Student: The target is a DUF317 domain-containing protein from Streptomyces, with this sequence: MSEYNIYAGHRQPQAPVVTLAKTLWADLEAAFGIRFSGDADGQSPSFTWRDNERWLSIWVAVPPDLDEPHHSHPARVTANQPDSDAWAHRVFNALEATNRYSLFMIEDDEDLVRTNSELARTQWEDR

The starting design is a 76-residue minibinder: QRDELRRVFLEAVRVYRSMERALRKLVDLLEKIPANPGDGSPKDLKRIRRLAFKVLREYKRFRQALRQFFDARLSQ

Here is the predicted structure of the unmutated complex.
């Protein structure tokens, strides 16, 4: 079973990083009609939701990681389901549709599957 | 509360295992580096760097998972 991590940062670099977790939380709850468990106001935001088949979680690195593209994409959205990548792609599509985020999706923390940022693609390839 | 504590514990174990796998790969690679200075290939050095950053990233997540576990445990 592959693991899909969608790394997210603000599309507009000047946007406050501190709001990233709350924005992701709100966008994903709205897109899928779900309710996360977790603490939106904590210093280390972490939220989870699951049903019988699908897993979704949000974690924000504080401080951001030292290396690009992870440094500029400090939020990690994990979106897994058994034997399929369909859930991960639905989550990526929902976040992209908001037009708020720079995104890149990694399979098994090794393979770039998808990104909406040419800069992130170049940074990933040069890492 | 017991379900939440179990959930947080299992997440911490998953993150620890991810960190442990990355660390093992890093150590294995470091042990194979030639003893002579400057003999490491650029590809090996990049892989070492990527694994080191991954270990640091998973450690950060693991530290957060442990904090959540102890916070939940002590709130019982």
């Amino acid at each position: 079973m592959s693991e899909y991590n969608i790394y997210a940062g603000h599309r507009q670099p000047q946007a406050p990083v501190v709001t990233l977790a709350k924005t992701l939380w709100a966008d994903l709850e709205a897109a899928f009609g779900i309710r996360f468990s977790g603490d939106a106001d904590g210093q280390s935001p972490s939220f989870t939701w699951r049903d019988n088949e699908r897993w979704l979680s949000i974690w924000v690195a504080v401080p951001p990681d030292l290396d690009e593209p992870h440094h500029s994409h400090p939020a990690r959205v994990t979106a897994n389901q058994p034997d399929s990548d369909a859930w991960a792609h639905r989550v990526f599509n929902a976040l992209e549709a908001t037009n708020r985020y720079s995104l890149f999706m990694i399979e098994d923390d090794e393979d770039l599957v998808r990104t909406n940022s040419e800069l992130a693609r170049t940074q990933w390839e040069d890492r | 509360q017991r379900d939440e504590l179990r959930r947080v514990f299992l997440e911490a174990v998953r993150v620890y295992r991810s960190m442990e796998r990355a660390l093992r790969k890093l150590v294995d690679l470091l042990e194979k580096i030639p003893a002579n200075p400057g003999d490491g290939s650029p590809k090996d050095l990049k892989r070492i760097r990527r694994l080191a950053f991954k270990v640091l990233r998973e450690y950060k997540r693991f530290r957060q998972a442990l904090r959540q576990f102890f916070d939940a445990r002590l709130s019982q």

How does it sit on the target?

Tutor: Every structure and outcome here is computed, and none comes from an assay. The binder leans mainly on its second helix, where Lys54, Arg57 and Lys60 form salt bridges with target aspartates and Glu58 pairs with the target's Arg76. The binder's Lys60, Arg61 and Gln64 gather around the target's Trp59. From the first helix, Arg7 and Lys25 reach the target's Thr48 and Glu110.

Student: Each round mutates the incumbent, the best binder so far. What comes of histidine in place of Phe53, glutamine in place of Arg57, tryptophan in place of Arg61 and serine in place of Gln68?

Tutor: Computed binding goes down. The variant has no reliable pose, so its contacts are unknown. Glutamine cannot reproduce Arg57's salt bridges with the target's Asp65 and Asp67, but any of the four mutations could contribute.

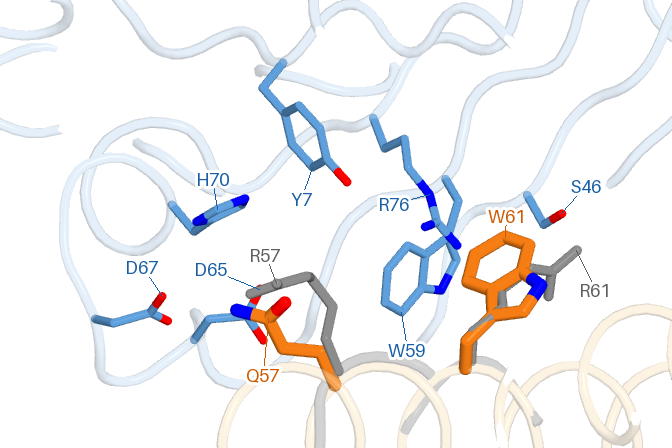
Tryptophan in place of Arg61 and glutamine in place of Arg57, overlaid on the earlier pose, with old side chains gray, new ones orange, and target residues including Trp59, Asp65 and Asp67 blue. Dashes in these pictures mark polar contacts in a single prediction; a bond that most other predictions lack is treated as absent in the text.

Student: What about lysine in place of Arg57 and serine in place of Gln64?

Tutor: That pair is predicted to bind far worse, and its placement is uncertain. Lysine keeps the charge but lacks arginine's broad guanidinium group, which may help it span two target aspartates. Serine may also be too short for Gln64's hydrogen bonds to the target's Trp59 and Ser44 backbone.

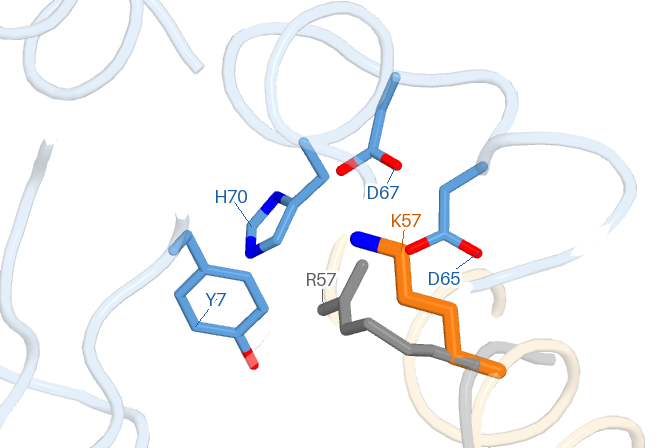
Lysine in place of Arg57, laid onto the earlier pose near target Asp65, Asp67 and His70.

Student: And lysine in place of Arg7, tyrosine in place of Arg57, glutamine in place of Glu58 and glutamate in place of Lys60?

Tutor: By the model, this is far less likely to bind. No dependable pose emerges. Three salt-bridging side chains disappear, and glutamate puts a negative charge where Lys60 meets the target's Asp65, which plausibly causes repulsion.

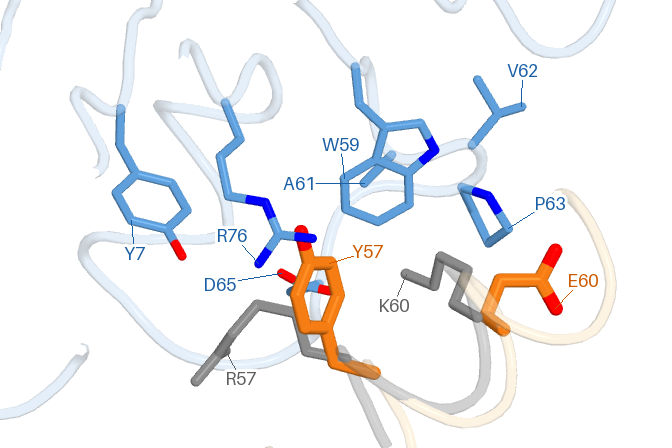
Tyrosine in place of Arg57 and glutamate in place of Lys60, overlaid on the earlier pose beside target Trp59 and Asp65.

Student: What does tyrosine in place of Arg49 do?

Tutor: Computed binding is about level, and the starting design stays. Arg49 only grazes the target's Arg127, and tyrosine finds no lasting contact, so little seems to be at stake.

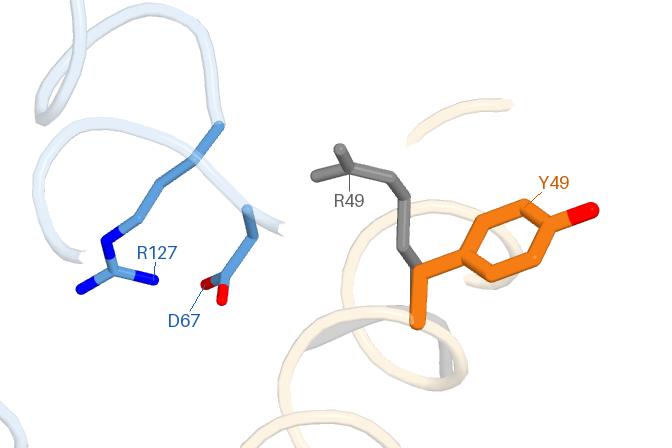
Tyrosine in place of Arg49, with target Asp67 and Arg127.

Student: Suppose we have leucine in place of both Arg49 and Arg63, and aspartate in place of both Arg57 and Glu58?

Tutor: The variant is far inferior by the score and cannot be placed with confidence. Arg49 and Arg63 hardly touch the target, so a likelier culprit is the acid at binder position 57, where arginine pairs with two target aspartates. Shortening Glu58 may add to the loss.

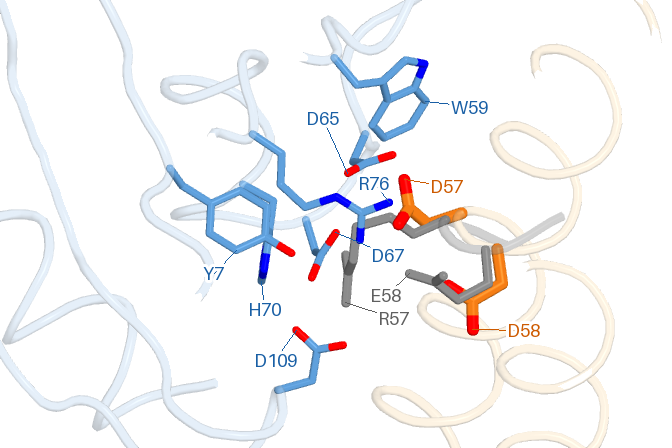
Aspartate in place of Arg57 and Glu58, laid onto the earlier pose near target Asp65, Asp67 and Arg76.

Student: How about tyrosine in place of both Glu11 and Arg61, arginine in place of Phe53 and methionine in place of Lys60?

Tutor: It is predicted to bind worse. The pose shifts, both tyrosines lie against the target's Trp59, and Arg53 pairs with the target's Asp67. However, the binder's Arg57 loses that same partner, and methionine gives up Lys60's bonds to the target's Asp65 and Pro63 backbone. The added packing apparently fails to compensate.

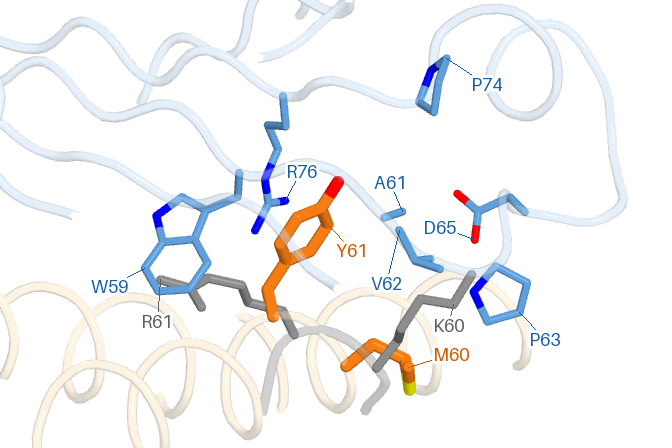
Tyrosine in place of Arg61 and methionine in place of Lys60, with target Trp59, Asp65 and Arg76.

Student: What happens with glutamine in place of the binder's Arg50 and glutamate in place of Phe53?

Tutor: Computed binding falls. Glutamine still rests against the target's Arg127, but glutamate trades phenylalanine's packing for a like charge beside the target's Asp67. The binder shifts, its Arg57 loses the bridge to that aspartate, and its Lys60 leaves the target's Trp59 and Ala61. Repulsion is a reasonable suspect.

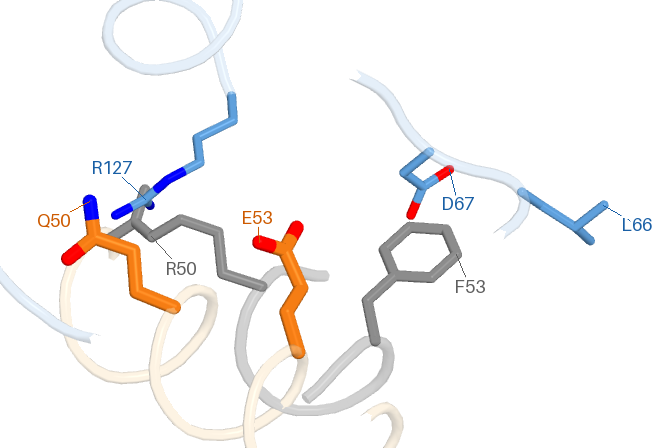
Glutamate in place of Phe53 and glutamine in place of Arg50, with target Leu66, Asp67 and Arg127.

Student: And tyrosine in place of Arg50, arginine in place of both Lys60 and Gln64, and aspartate in place of Arg61?

Tutor: This combination is inferior by the score. Without a trustworthy pose the cause is unclear, though it alters all three binder residues around the target's Trp59 at once.

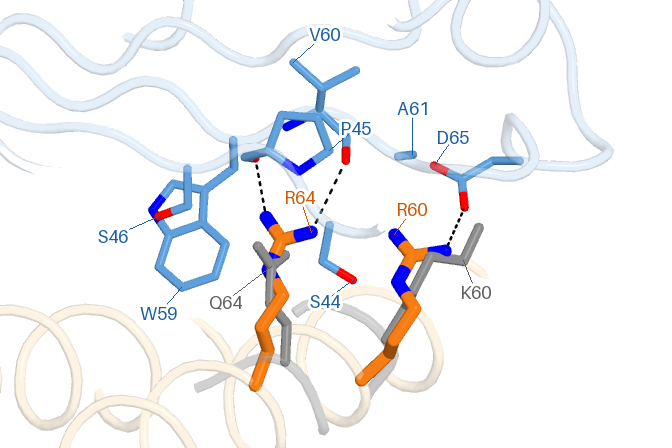
Arginine in place of Lys60 and Gln64, with target Ser44, Trp59 and Asp65.

Student: What about isoleucine in place of Glu11, arginine in place of Lys60, asparagine in place of Arg61 and tyrosine in place of Arg63?

Tutor: The model makes it less likely to bind, again with no settled pose. Glu11 and Arg63 are marginal contacts, so disturbed packing around the target's Trp59 may matter more, but no mutation can be singled out.

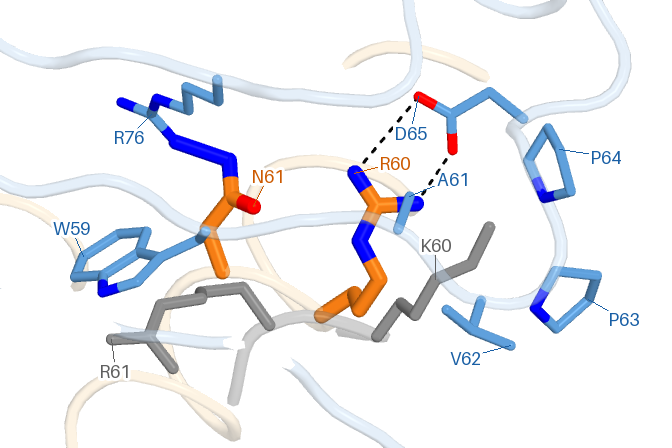
Arginine in place of Lys60 and asparagine in place of Arg61, with target Trp59, Asp65 and Arg76.

Student: How do glutamine in place of Arg61 and alanine in place of Gln64 fare?

Tutor: Computed binding goes up, and this becomes the incumbent. Arg61 holds a positive charge near the target's Arg76, whereas glutamine hydrogen-bonds to that arginine and still lies against the target's Trp59. Turning repulsion into a bond plausibly outweighs the hydrogen bonds that alanine gives up. The binder's first helix also gains contacts, including a hydrogen bond from Glu11 to the target's Trp55. Neither mutation is tested alone, so the credit belongs to the pair.

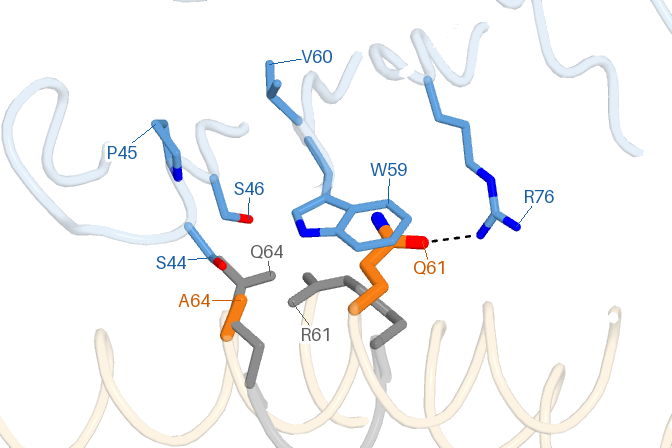
Alanine in place of Gln64 and glutamine in place of Arg61, with target Ser44, Trp59 and Arg76.

Student: On that incumbent, what does leucine in place of Ser18 do?

Tutor: It is predicted to bind far worse. Both side chains merely brush the target, so their own contacts explain little. Nearby, the binder's Arg21 loses its salt bridge with the target's Glu3, and its Arg14 comes close to the target's Arg76. The bulkier leucine may unsettle these neighbours.

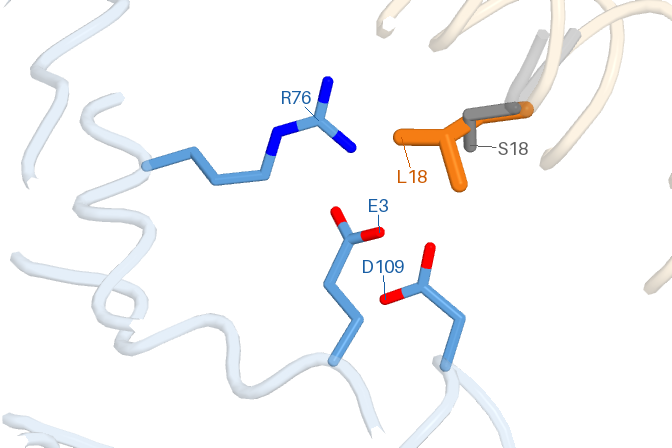
Leucine in place of Ser18, with target Glu3, Arg76 and Asp109.

Student: And aspartate in place of Arg14 with methionine in place of Arg21?

Tutor: Computed binding drops steeply, and no reliable pose remains. In the incumbent both arginines pair with the target's Glu3, while Arg14 also lies against the target's Trp55 and Thr78 and hydrogen-bonds to its Ser57. Neither replacement can form those salt bridges, and aspartate may repel the glutamate.

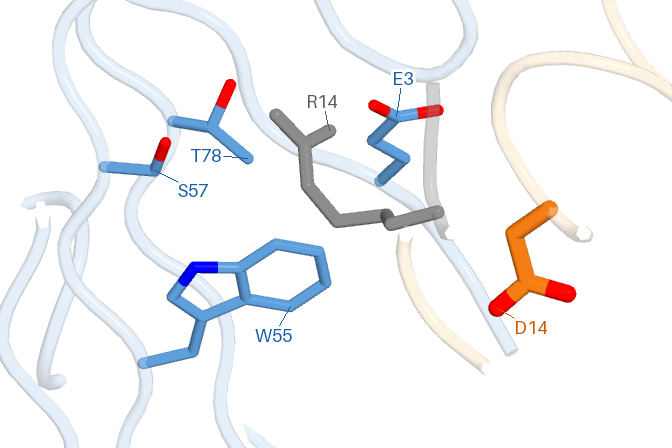
Aspartate in place of Arg14, with target Glu3, Trp55, Ser57 and Thr78.

Student: What about tryptophan in place of Arg14 alone?

Tutor: By the score, it is far inferior. Tryptophan only skims the target's Glu3 and reproduces none of arginine's salt bridge, packing or hydrogen bond. The binder's Glu11 also switches its hydrogen bond from the target's Trp55 to Ser46. This site appears to need arginine's charge and reach more than sheer bulk.

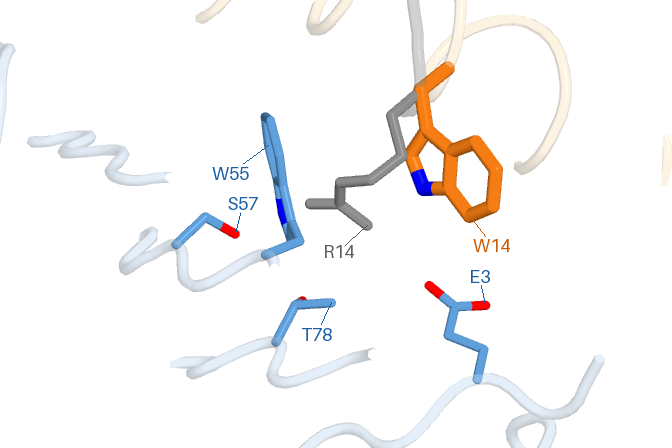
Tryptophan in place of Arg14, with target Glu3, Trp55, Ser57 and Thr78.

Student: What comes of leucine in place of the binder's Arg50?

Tutor: This one is more likely to bind, by the model, and is carried forward. Leucine keeps the packing against the target's Arg127 without setting one positive charge beside another. That relief probably explains the gain, even though the binder's Gln68 loses a hydrogen bond to the target's Ser46 backbone. Glutamine and tyrosine also remove the charge in earlier rounds, but their companion mutations may mask any benefit.

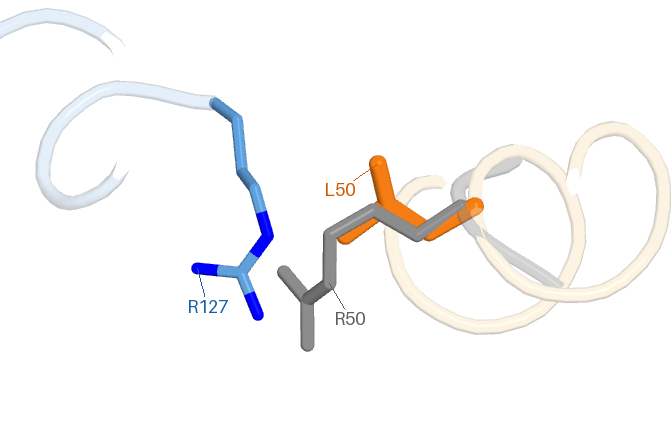
Leucine in place of Arg50, with target Arg127.

Student: How about asparagine in place of Arg57 and histidine in place of Lys60?

Tutor: The prediction is for much worse binding, with no convincing placement. Both original residues touch the target's Trp59 and pair with its Asp65, and Arg57 reaches its Asp67 too. Shorter, largely neutral side chains probably cannot hold that acidic loop.

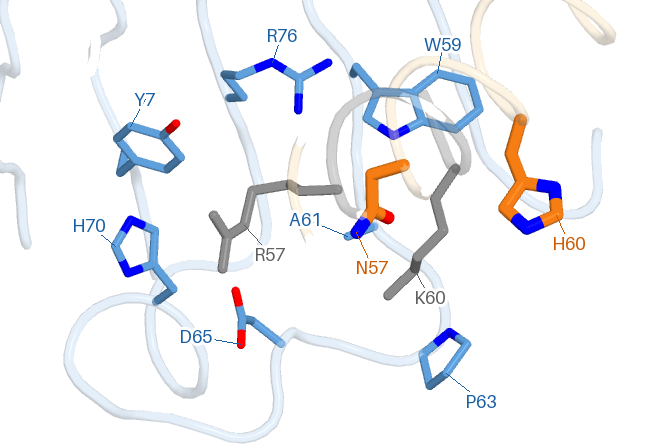
Asparagine in place of Arg57 and histidine in place of Lys60, with target Trp59, Asp65 and His70.

Student: And histidine in place of Arg14 with aspartate in place of Glu58?

Tutor: Computed binding goes down sharply. Aspartate preserves the salt bridge to the target's Arg76, but histidine loses the bridge to the target's Glu3 and the packing against its Trp55 and Thr78. That points toward binder position 14, as the tryptophan round does, although aspartate is not cleared.

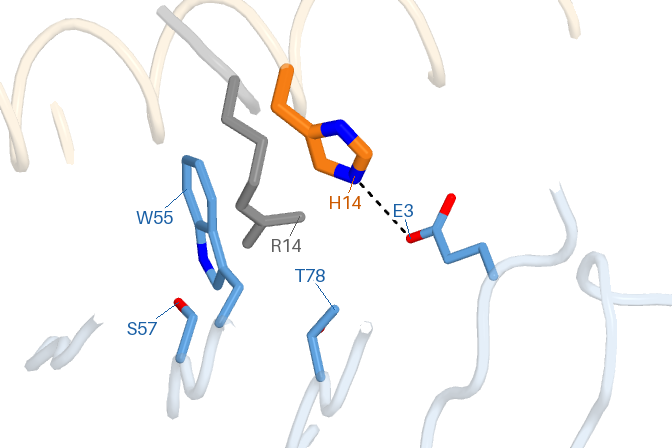
Histidine in place of Arg14, with target Glu3, Trp55 and Thr78.

Student: What does lysine in place of Arg49 do?

Tutor: It is about even by the score, so the incumbent stays. Neither side chain keeps a steady hold on the target, and the charge is the same.

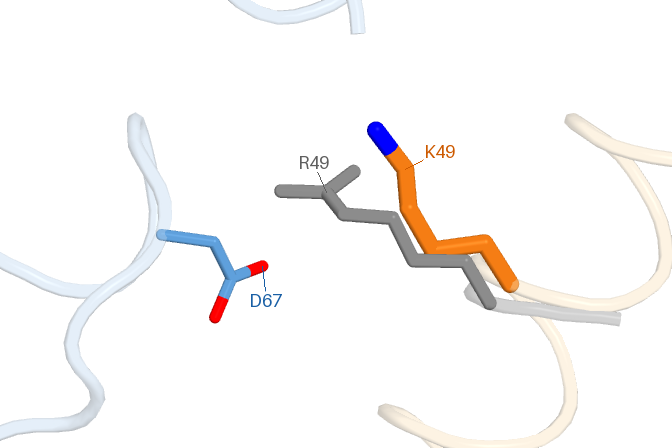
Lysine in place of Arg49, with target Asp67.

Student: What about glutamine in place of Asp3, aspartate in place of Glu4, asparagine in place of Lys54 and arginine in place of Lys60?

Tutor: The set is superior by the score, and all four enter the incumbent. Arg60 keeps lysine's contacts with the target's Trp59 and Asp65 and adds a hydrogen bond to its Pro63 backbone, as suits a side chain rich in donors. The binder's Gln3 and Asp4 make only glancing contact, and Asn54 gives up the salt bridge to the target's Asp109. Elsewhere, the binder's Arg7 moves its hydrogen bond from the target's Ser37 to the Arg35 backbone, and the binder's Arg57 gains packing against the target's Tyr7. Arg60 may help, but it also appears in two losing combinations and is never tested alone.

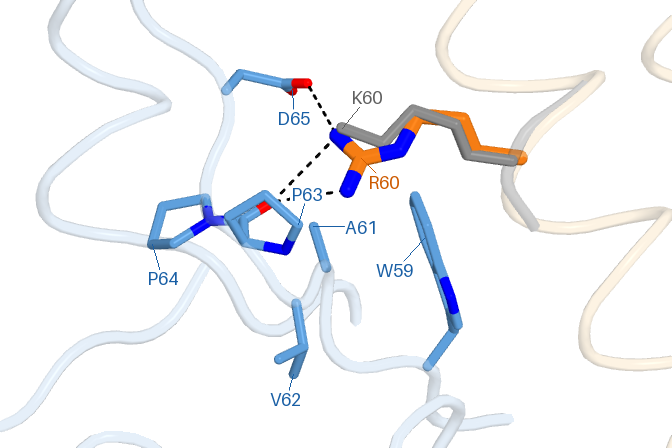
Arginine in place of Lys60, with target Trp59, Pro63 and Asp65.

Student: And lysine in place of Arg49 on this incumbent?

Tutor: Predicted binding is essentially unchanged, and the mutation is not kept. Here too, neither residue has a stable partner on the target.

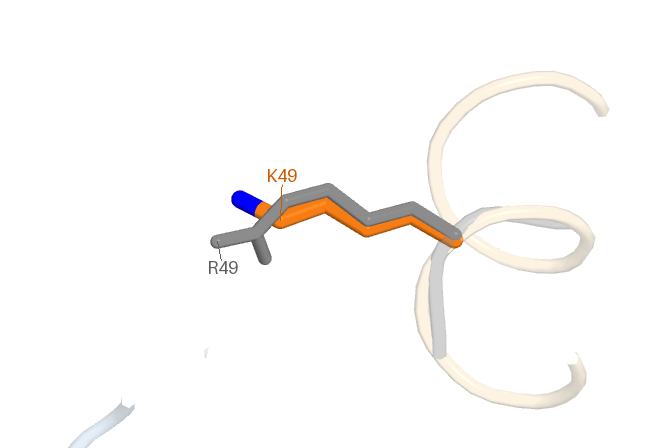
Lysine in place of Arg49, with no target residue near enough to draw.

Student: Which design is best overall?

Tutor: The present incumbent, which is predicted to bind far better than the start and has a confidently modelled interface. It carries Gln3, Asp4, Leu50, Asn54, Arg60, Gln61 and Ala64, giving this sequence: QRQDLRRVFLEAVRVYRSMERALRKLVDLLEKIPANPGDGSPKDLKRIRLLAFNVLREYRQFRAALRQFFDARLSQ

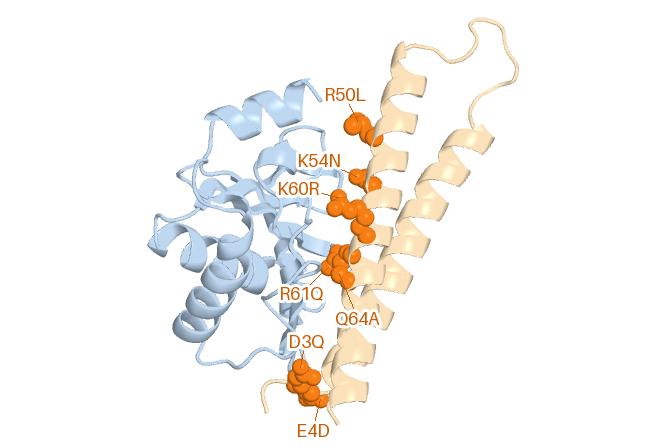
The whole final complex, with the target pale blue, the binder pale orange and side chains that differ from the start as orange spheres.

Student: So what does this target want from a binder?

Tutor: The predictions favor long, positive side chains facing its acids. On the binder's first helix, Arg14 and Arg21 pair with the target's Glu3, Arg14 also lies against its Trp55 and Thr78, and Lys25 pairs with its Glu110. On the second helix, Arg57 bridges the target's Asp65 and Asp67, while Arg60 engages its Trp59, Pro63 and Asp65. The case for Arg14 includes a single mutation, whereas every replacement of Arg57 loses in company with other changes.

Beside the target's own arginines, the predictions favor neutral or acidic partners: leucine at binder position 50 against Arg127, and glutamine at 61 with glutamate at 58 for Arg76. The binder's Phe53 supplies packing against the target's Asp67, a small alanine is accommodated at 64, and Gln68 hydrogen-bonds to the target backbone at Asp39 and Ser44. Binder position 49 seems indifferent to tyrosine or lysine.

The predictions argue against replacing the binder's Arg14 or Arg57, putting leucine at 18, or, on the evidence of combined mutations, placing acids at 53, 57 or 60 opposite the acidic loop. They favor keeping the central salt bridges while removing positive charges that sit against the target's arginines.